Mutating a helical minibinder against ribosomal RNA large subunit methyltransferase H

A tyrosine near the start of a helix is the landmark of this site on bacterial ribosomal RNA large subunit methyltransferase H, our target. The binder is a helical miniprotein of 83 residues. All structures and binding changes below come from computer prediction, and none from the lab.

Target sequence: MKIRLISIGRTEDDYIRIGAEHFIRQLRVYNPLEEIRIKGVKAGVREDVSKSLDLEGEKILKRLNPRDRVILLDRLGKGMTSEAFACFLDEALKAPVRSVSFVIGSAEGVSGSIRKRSDGILSLSKMTLTHELTRLLLLEQIYRGFTILRGKRYHR

Starting binder: MEAIRRLLRRDLRQLRRIYRRMRRRGASERALQHARDLLAAIEILLEGVRRAEEAGEGAEHYFSPDLLEVFQEMFAAFKRRHG

Here is the predicted structure of the unmutated complex.
């Protein structure tokens, strides 16, 4: 079974890319993660934000399968402890799904179609985080979730 | 634990000074957002340290040691660009 991360944006900030690649590499020991970066759609005039989100949503939906378990990242979603998230990963990986697909939208969020498609909404922090920082922290938490499941603990 | 907390508080003060200077000099919104991301990351790490201290545990119970190292690398790169 595969874990996937679908995010809107470009890998332009070297500091995020280096950190993200670090955790993706570490995850190969446990459960490889497929990262899918989708180029965002520019918002033009004020009315085009909803249209841009719909176009981005279409691109995201094309990468999803009906048998995927889709988890949307949103500040207003459900928070979890690291232990609860580890349990979530364990249960999701045992379930008869094609993949567990995490979705991070643009700074403007995601379309309603993506929200309707989502099987759950996860929050990493009540603070407002950029989508790039959310991406890095999610990768770290997935990595940490696997270390908890395997009984490994971080030491000093 | 005290050493990690002291380091993060020092980094926080330094980052705040750089951020204020960037604002005064009219840095781009992209650059300012970079600084705000690092500020948010420090706050998350400090919260983990606080919880570890209250529970009498090591910080590794609240965030991976790799996250601290990644943050230090990101902050060093940030200082080279904006410091």
């Amino acid at each position: 079974m595969k874990i996937r991360l679908i995010s809107i944006g470009r890998t332009e900030d070297d500091y995020i890319r280096i950190g993200a690649e670090h955790f993706i590499r570490q995850l190969r020991v446990y459960n490889p993660l497929e990262e899918i970066r989708i180029k965002g759609v520019k918002a033009g005039v004020r009315e085009d934000v909803s249209k841009s989100l719909d176009l981005e949503g279409e691109k995201i939906l094309k990468r999803l399968n009906p048998r995927d378990r889709v988890i949307l990242l949103d500040r207003l979603g459900k928070g979890m402890t690291s232990e609860a998230f580890a349990c979530f990963l364990d249960e999701a990986l045992k379930a008869p799904v094609r993949s567990v697909s995490f979705v991070i939208g643009s700074a403007e969020g995601v379309s309603g179609s993506i929200r309707k498609r989502s099987d759950g909404i996860l929050s990493l922090s009540k603070m407002t985080l950029t989508h790039e920082l959310t991406r890095l922290l999610l990768l770290e938490q997935i990595y940490r979730g696997f270390t908890i499941l395997r009984g490994k603990r971080y030491h000093r | 634990m005290e050493a990690i907390r002291r380091l993060l508080r020092r980094d926080l003060r330094q980052l705040r000074r750089i951020y204020r200077r960037m604002r005064r000099r009219g840095a781009s919104e992209r650059a300012l957002q970079h600084a705000r991301d690092l500020l948010a990351a420090i706050e998350i790490l400090l919260e983990g340290v606080r919880r570890a201290e209250e529970a009498g545990e090591g910080a590794e119970h609240y965030f991976s040691p790799d996250l601290l190292e990644v943050f230090q690398e990101m902050f060093a790169a940030f200082k080279r660009r904006h410091g």

That tyrosine is target Y15, and binder H34 and M74 start out against it. The binder's second helix also reaches target E12 and T130, its third lies along target G19, H22 and F23, and the loop between them meets target E140 and R144. Mutations are always in the binder, and each mutant is compared with the parent sequence, meaning the best design so far.

Within the binder, Y62P with V70I decreases predicted affinity for the target. In the third helix, V70 rests on target G19, H22 and F23, whereas isoleucine keeps G19 and F23 but loses H22. In the loop, P62 gains a backbone hydrogen bond to target R144, which tyrosine only grazed. The extra carbon at 70 may fit poorly, though proline could also be responsible. The parent sequence stays.

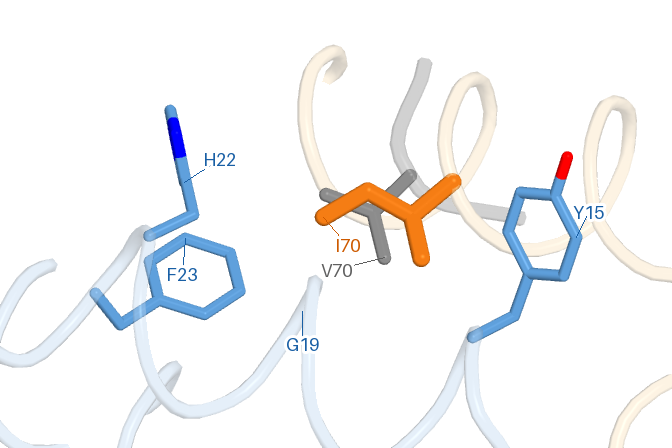
V70I beside target Y15, G19, H22 and F23, with the old side chain gray, the new one orange and target residues blue. Only one of the repeated predictions is pictured each time, with dashes for its possible hydrogen bonds; only those that persist from model to model count as bonds in the text.

Carrying H61Q, S64N and V70H, the binder is probably much weaker than the parent sequence. The model cannot place it reliably, so there are no new contacts to read. The mutations alter loop residues that hydrogen-bond to target R144 (H61, through its backbone) and E140 (S64), and put a polar ring at the snug position 70. None is kept.

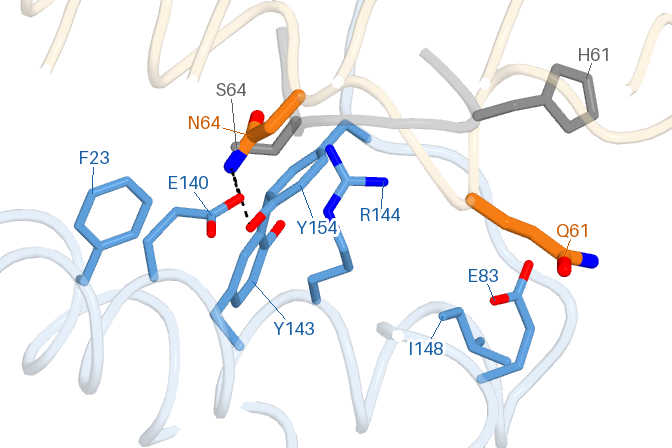
S64N and H61Q, with target residues including E83, E140, Y143 and R144.

For the complex, H34N, E60S and V70H together are predicted to be strongly affinity-reducing, again with no dependable pose. In the parent sequence, H34 lies against target Y15 and the E60 backbone bonds to target R144. V70H is common to this mutant and the previous one, which makes it a suspect, but all three mutations are dropped.

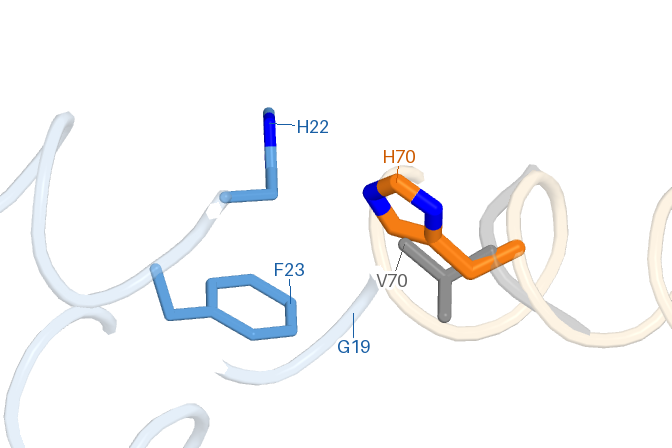
V70H near target G19, H22 and F23.

D66Y with M74I greatly weakens predicted binding, and the binder's position is too uncertain to interpret. Both residues are in the third helix, where D66 hydrogen-bonds to target H22 and M74 touches target Y15 and L136. A bulky ring replaces a small acid and a branched side chain replaces a flexible one, so either could spoil the fit. We keep neither.

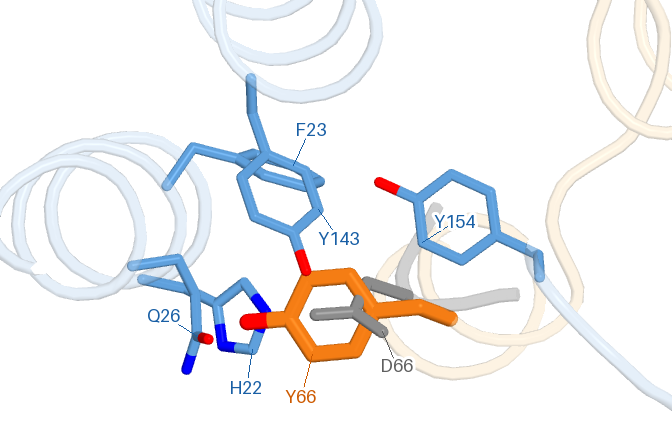
D66Y laid onto the earlier design's pose, near target H22, F23, Q26 and Y143.

The mutant with H34A, D66E and E73R behaves as an improved binder in the model. A34 still contacts target Y15. The longer E66 keeps target F23 and trades its hydrogen bond to H22 for one to Y143. E73 hardly reached target I18, but R73 hydrogen-bonds to H22, despite the like charge of target R25 nearby. Binder F78 also settles against target Y15. Longer reach plausibly helps, although the credit cannot be divided. This becomes the parent sequence.

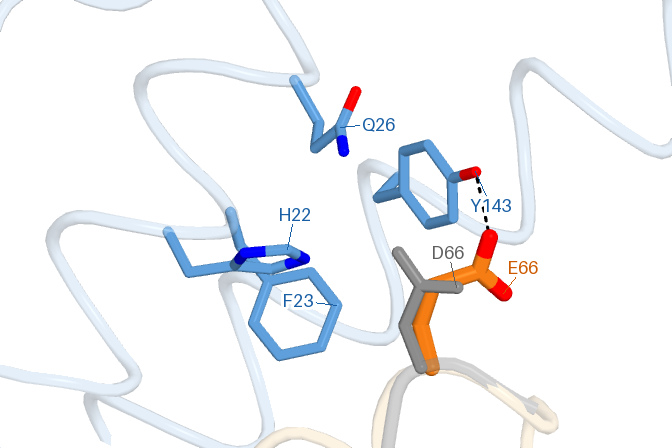
D66E among target H22, F23, Q26 and Y143.

With A41L and I44V, predicted affinity increases. Both sit in the second helix, facing a hydrophobic patch. Alanine at 41 only brushes target L133, while leucine packs against it, probably filling empty space. Position 44 shifts from target M127 to L137, and binder E43 picks up M127. Both mutations are carried forward.

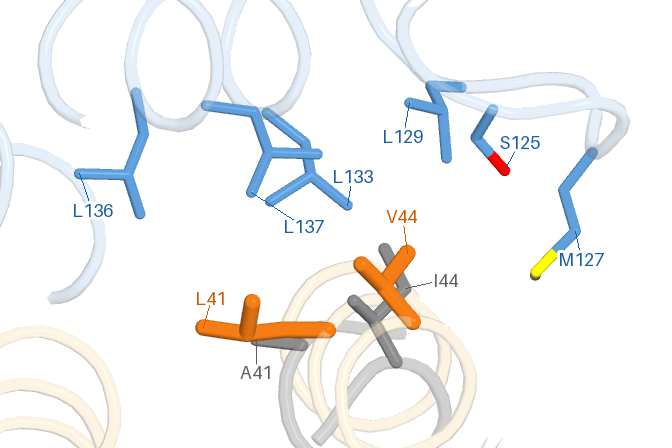
I44V and A41L, with target residues including M127, L133, L136 and L137.

Introducing E69D and R73G sharply decreases predicted affinity. Neither acid at 69 has a lasting target contact. Glycine removes the arginine from beside target R25, which should relieve repulsion, but it touches nothing, and the contact of binder M74 with target I18 and the hydrogen bond from binder H82 to target Y15 both disappear. Glycine's poor helix propensity may loosen the third helix. The parent sequence stands.

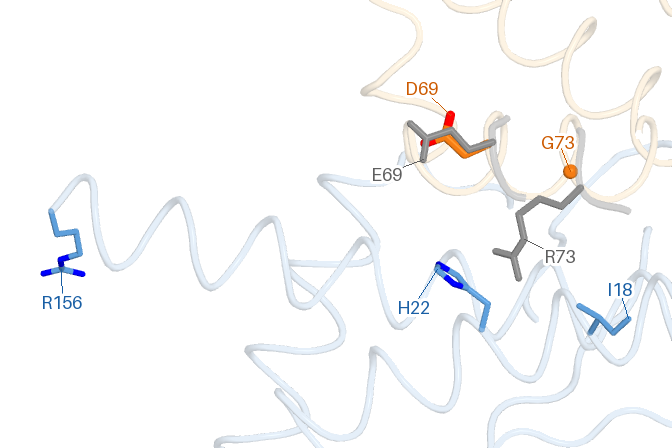
R73G and E69D, with target I18, H22 and R156.

Carrying R30K and F78H, the binder is probably far weaker than the parent sequence. R30, which began in a salt bridge with target E12, is by now only marginally in touch with it, and lysine makes no stable contact. F78 leans on target Y15, but histidine does not, and binder H82 loses its hydrogen bond there too. Losing the nonpolar ring seems the likelier cause. Both are discarded.

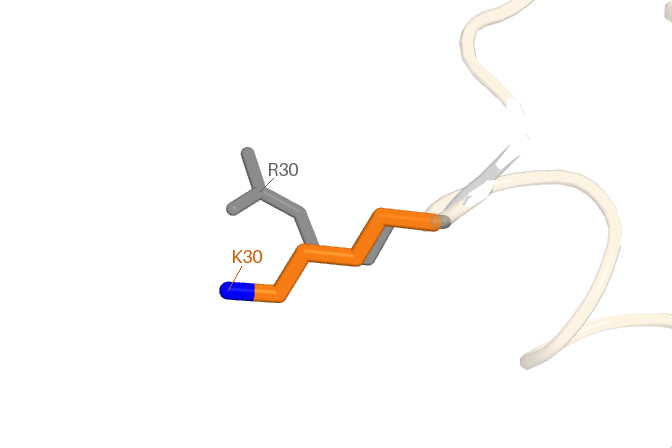
R30K, with the old binder laid onto the new pose and no target residue close enough to draw.

P65I with M74Y is an affinity-reducing pair in the prediction. Position 65 goes from no regular contact to just grazing target R144. M74 by now spans target Y15, I16, I18 and L136, and tyrosine retains only Y15. A rigid ring presumably cannot follow this surface as methionine does. New loop contacts with target R144 and I148 do not compensate, and the pair is left behind.

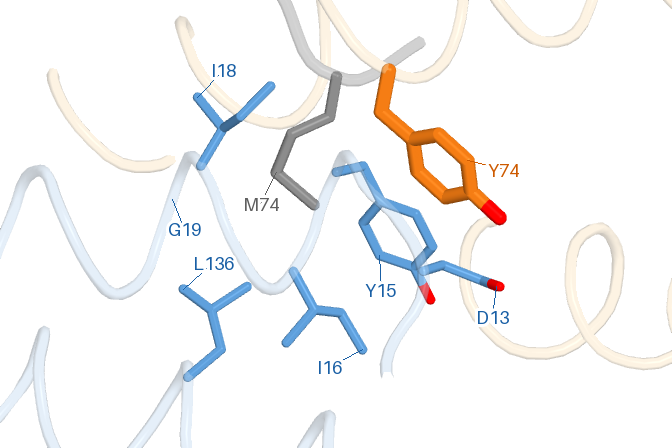
M74Y with target residues including Y15, I16, I18 and L136.

V44I leaves predicted binding essentially unchanged. The restored isoleucine touches target S125 where valine touched L137, so the position seems to accept either. Since this undoes half of the A41L and I44V pair at no clear cost, leucine 41 probably supplied that gain. Valine stays in the parent sequence.

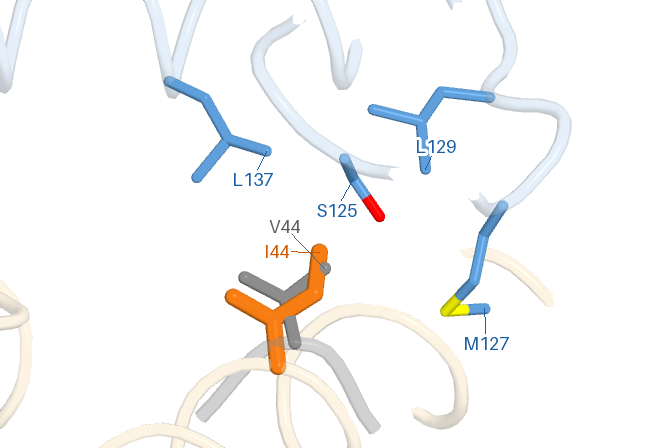
V44I beside target S125, M127, L129 and L137.

The L41F and R81M mutant behaves as a badly compromised binder in the model. Phenylalanine keeps target L133 and adds L136, while position 81 stays at the fringe of target Y15. However, binder M74 loses target I18 and binder A77 loses Y15. The larger ring may shift how the helices sit, even as it gains contact itself. Neither mutation is retained.

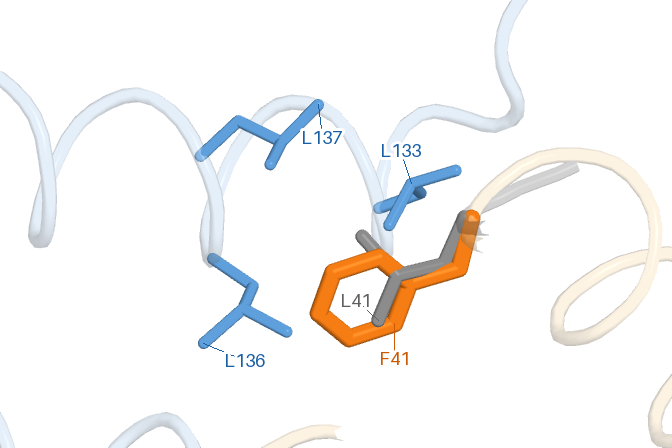
L41F against target L133, L136 and L137.

With L68V, predicted affinity for the target increases. Neither leucine nor valine at this third-helix position holds any contact with the target, and the only addition is binder M74 reaching target G19. A small adjustment of the helix is conceivable, but the contacts do not really explain the result. V68 joins the parent sequence.

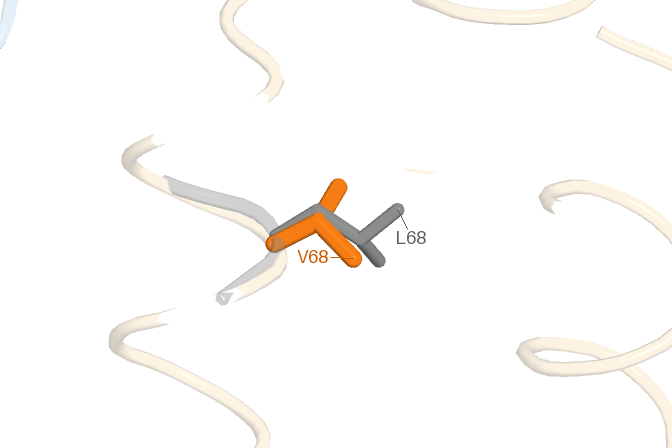
L68V, with no target residue close enough to draw.

Within the binder, L41A plus R73E decreases predicted affinity by a wide margin. Both restore starting residues. Alanine again scarcely reaches target L133, and glutamate rests on target I18 without arginine's hydrogen bond to H22. This fits the idea that L41 fills useful space, though the two losses cannot be separated. L41 and R73 remain.

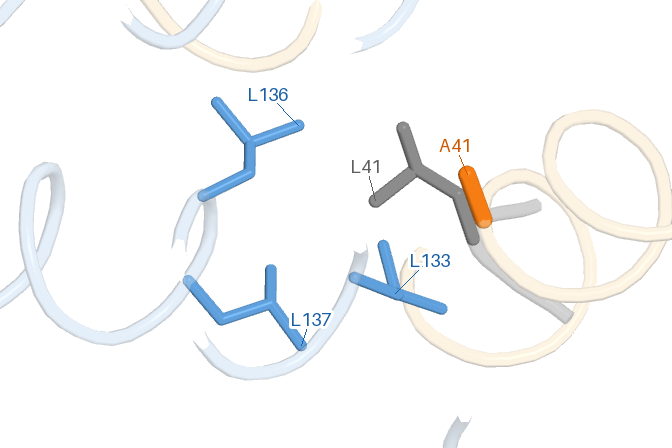
L41A facing target L133, L136 and L137.

Carrying A27E and D37N, the binder is probably stronger than the parent sequence. Loop position 27 stays clear of the target either way. In the second helix, D37 hydrogen-bonds to target T130 but sits close to another acid, target D13. Asparagine keeps the T130 bond and adds one to D13. Turning repulsion into a hydrogen bond is the natural explanation, though A27E is not tested separately. Both go forward.

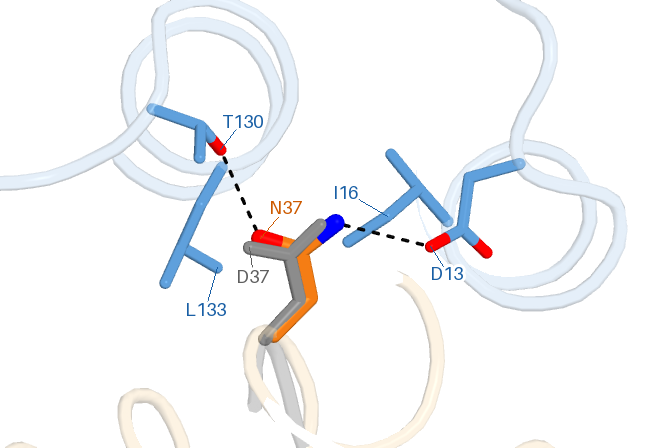
D37N with target D13, I16, T130 and L133.

For the complex, R30W, E66K and R81G are predicted to be severely affinity-reducing, and no trustworthy pose emerges. R30 and R81 are peripheral, whereas E66 now hydrogen-bonds to both target H22 and Y143 and lies against F23. Reversing its charge is a plausible culprit, but the tryptophan or a glycine in the helix could contribute. The parent sequence is unchanged.

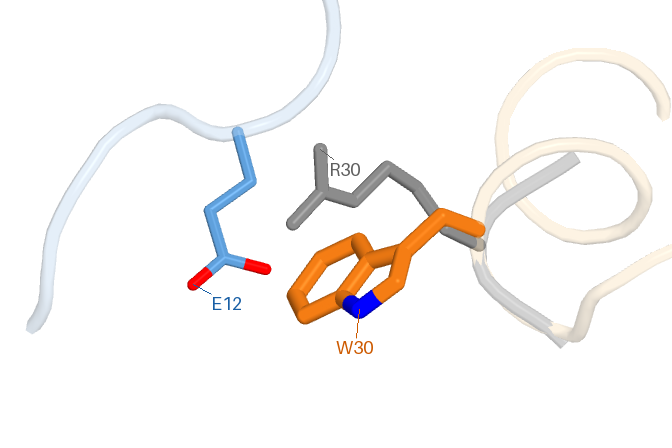
R30W laid onto the earlier design's pose, near target E12.

N37L with A40I weakens predicted binding. Leucine touches target D13, I16, T130 and L133, but cannot make asparagine's hydrogen bonds. I40 presses on L133, which alanine only skimmed, while binder L41 loses that same residue and binder M74 loses target L136. The added hydrophobic bulk seems to displace existing packing while covering polar groups. The pair is dropped.

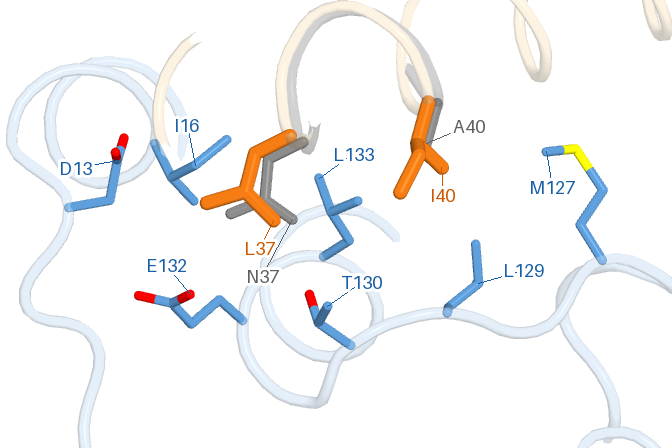
N37L and A40I, with target residues including D13, I16, T130 and L133.

The mutant with A34S, A40P and R81K behaves as a compromised binder in the model. S34 keeps target Y15 and hydrogen-bonds to target D13, but binder N37 loses its own bond to D13. P40 contacts target L133, and K81 remains peripheral. Proline may distort the second helix, and the serine appears merely to swap one bond for another. None is adopted.

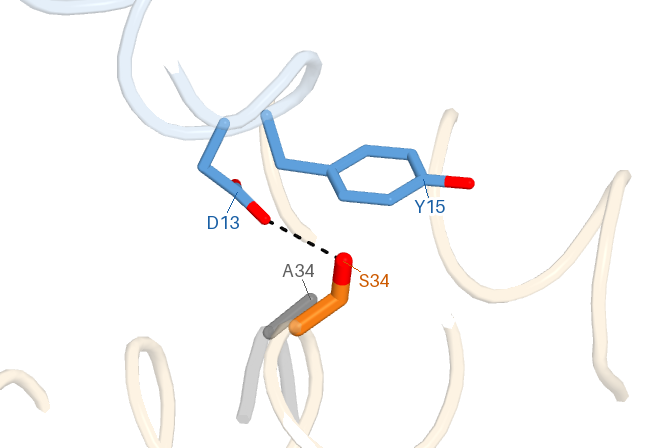
A34S beside target D13 and Y15.

With M74H and A77V, predicted affinity falls steeply. Methionine covers target Y15, I16, I18, G19 and L136, while histidine, like tyrosine earlier, holds only Y15. Valine gives up alanine's contact with Y15, and binder E66 and V70 lose interactions with target H22. This again suggests that rings suit position 74 poorly, although valine may share the blame. We stay with the parent sequence.

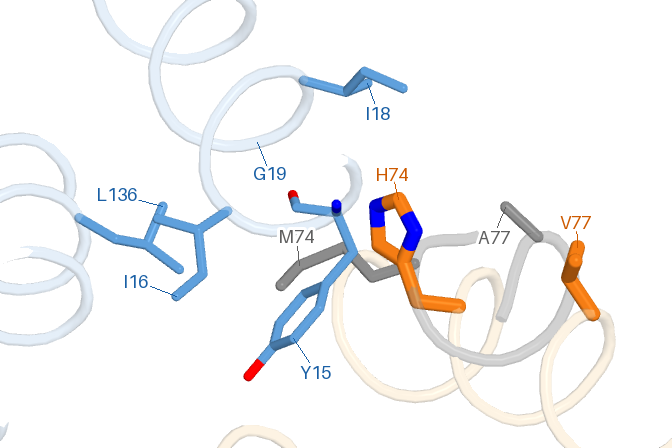
M74H and A77V, with target Y15, I16, I18, G19 and L136.

Within the binder, V70F alone greatly decreases predicted affinity. Phenylalanine keeps target G19 but loses H22 and F23, and binder E66 and R73 both lose their hydrogen bonds to H22. A large side chain probably props the helices apart here, which would also fit the isoleucine and histidine mutants. Valine is retained.

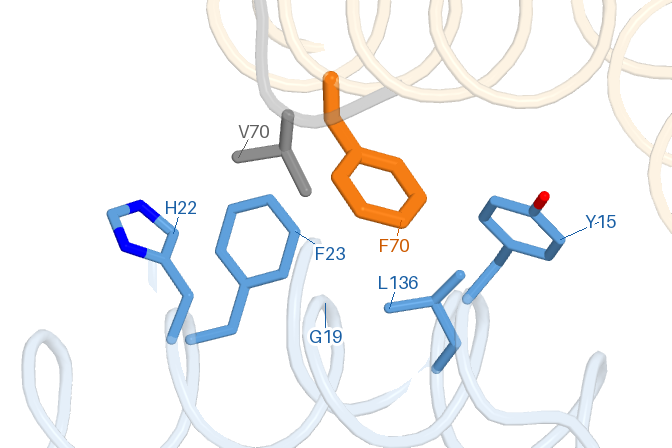
V70F with target Y15, G19, H22, F23 and L136.

The best design overall carries A27E, H34A, D37N, A41L, I44V, D66E, L68V and E73R. It is predicted to bind far better than the starting binder, with a confidently modelled interface.

Final binder: MEAIRRLLRRDLRQLRRIYRRMRRRGESERALQAARNLLALIEVLLEGVRRAEEAGEGAEHYFSPELVEVFQRMFAAFKRRHG

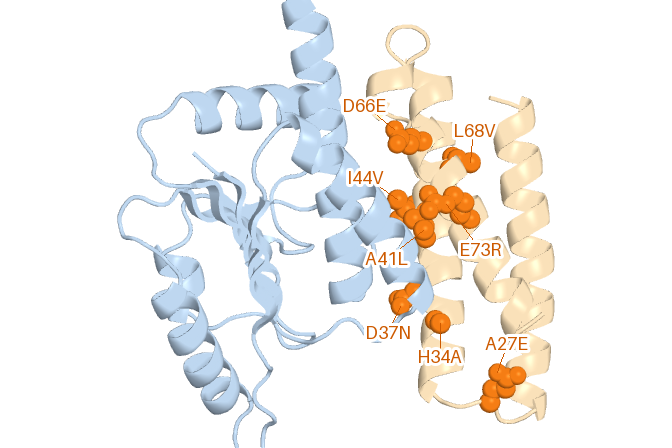
The final complex, with the target pale blue, the binder pale orange and side chains that differ from the start as orange spheres.

So what does this target want? The predictions favor close nonpolar packing, with a small valine at binder 70 against target G19, H22 and F23, and a flexible methionine at 74 running from target Y15 to L136. Target Y15 is further surrounded by binder A34, A77, F78 and H82. On the second helix, a leucine at 41 suits target L133, while 44 takes valine or isoleucine.

Around that packing, the predictions favor hydrogen-bonding side chains of suitable length and charge: neutral asparagine at 37 for target D13 and T130, glutamate at 66 for target H22 and Y143, and arginine at 73 for H22. The binder loop adds bonds to target S82, E140 and R144. Valine at 68 is favored too, for unclear reasons.

The predictions argue against larger side chains at 70, rings at 41 or 74, an acid or a leucine at 37, and glycine or proline within the contacting helices. Only the case against phenylalanine at 70 rests on a lone mutation, so treat the rest as inferences from combined mutants.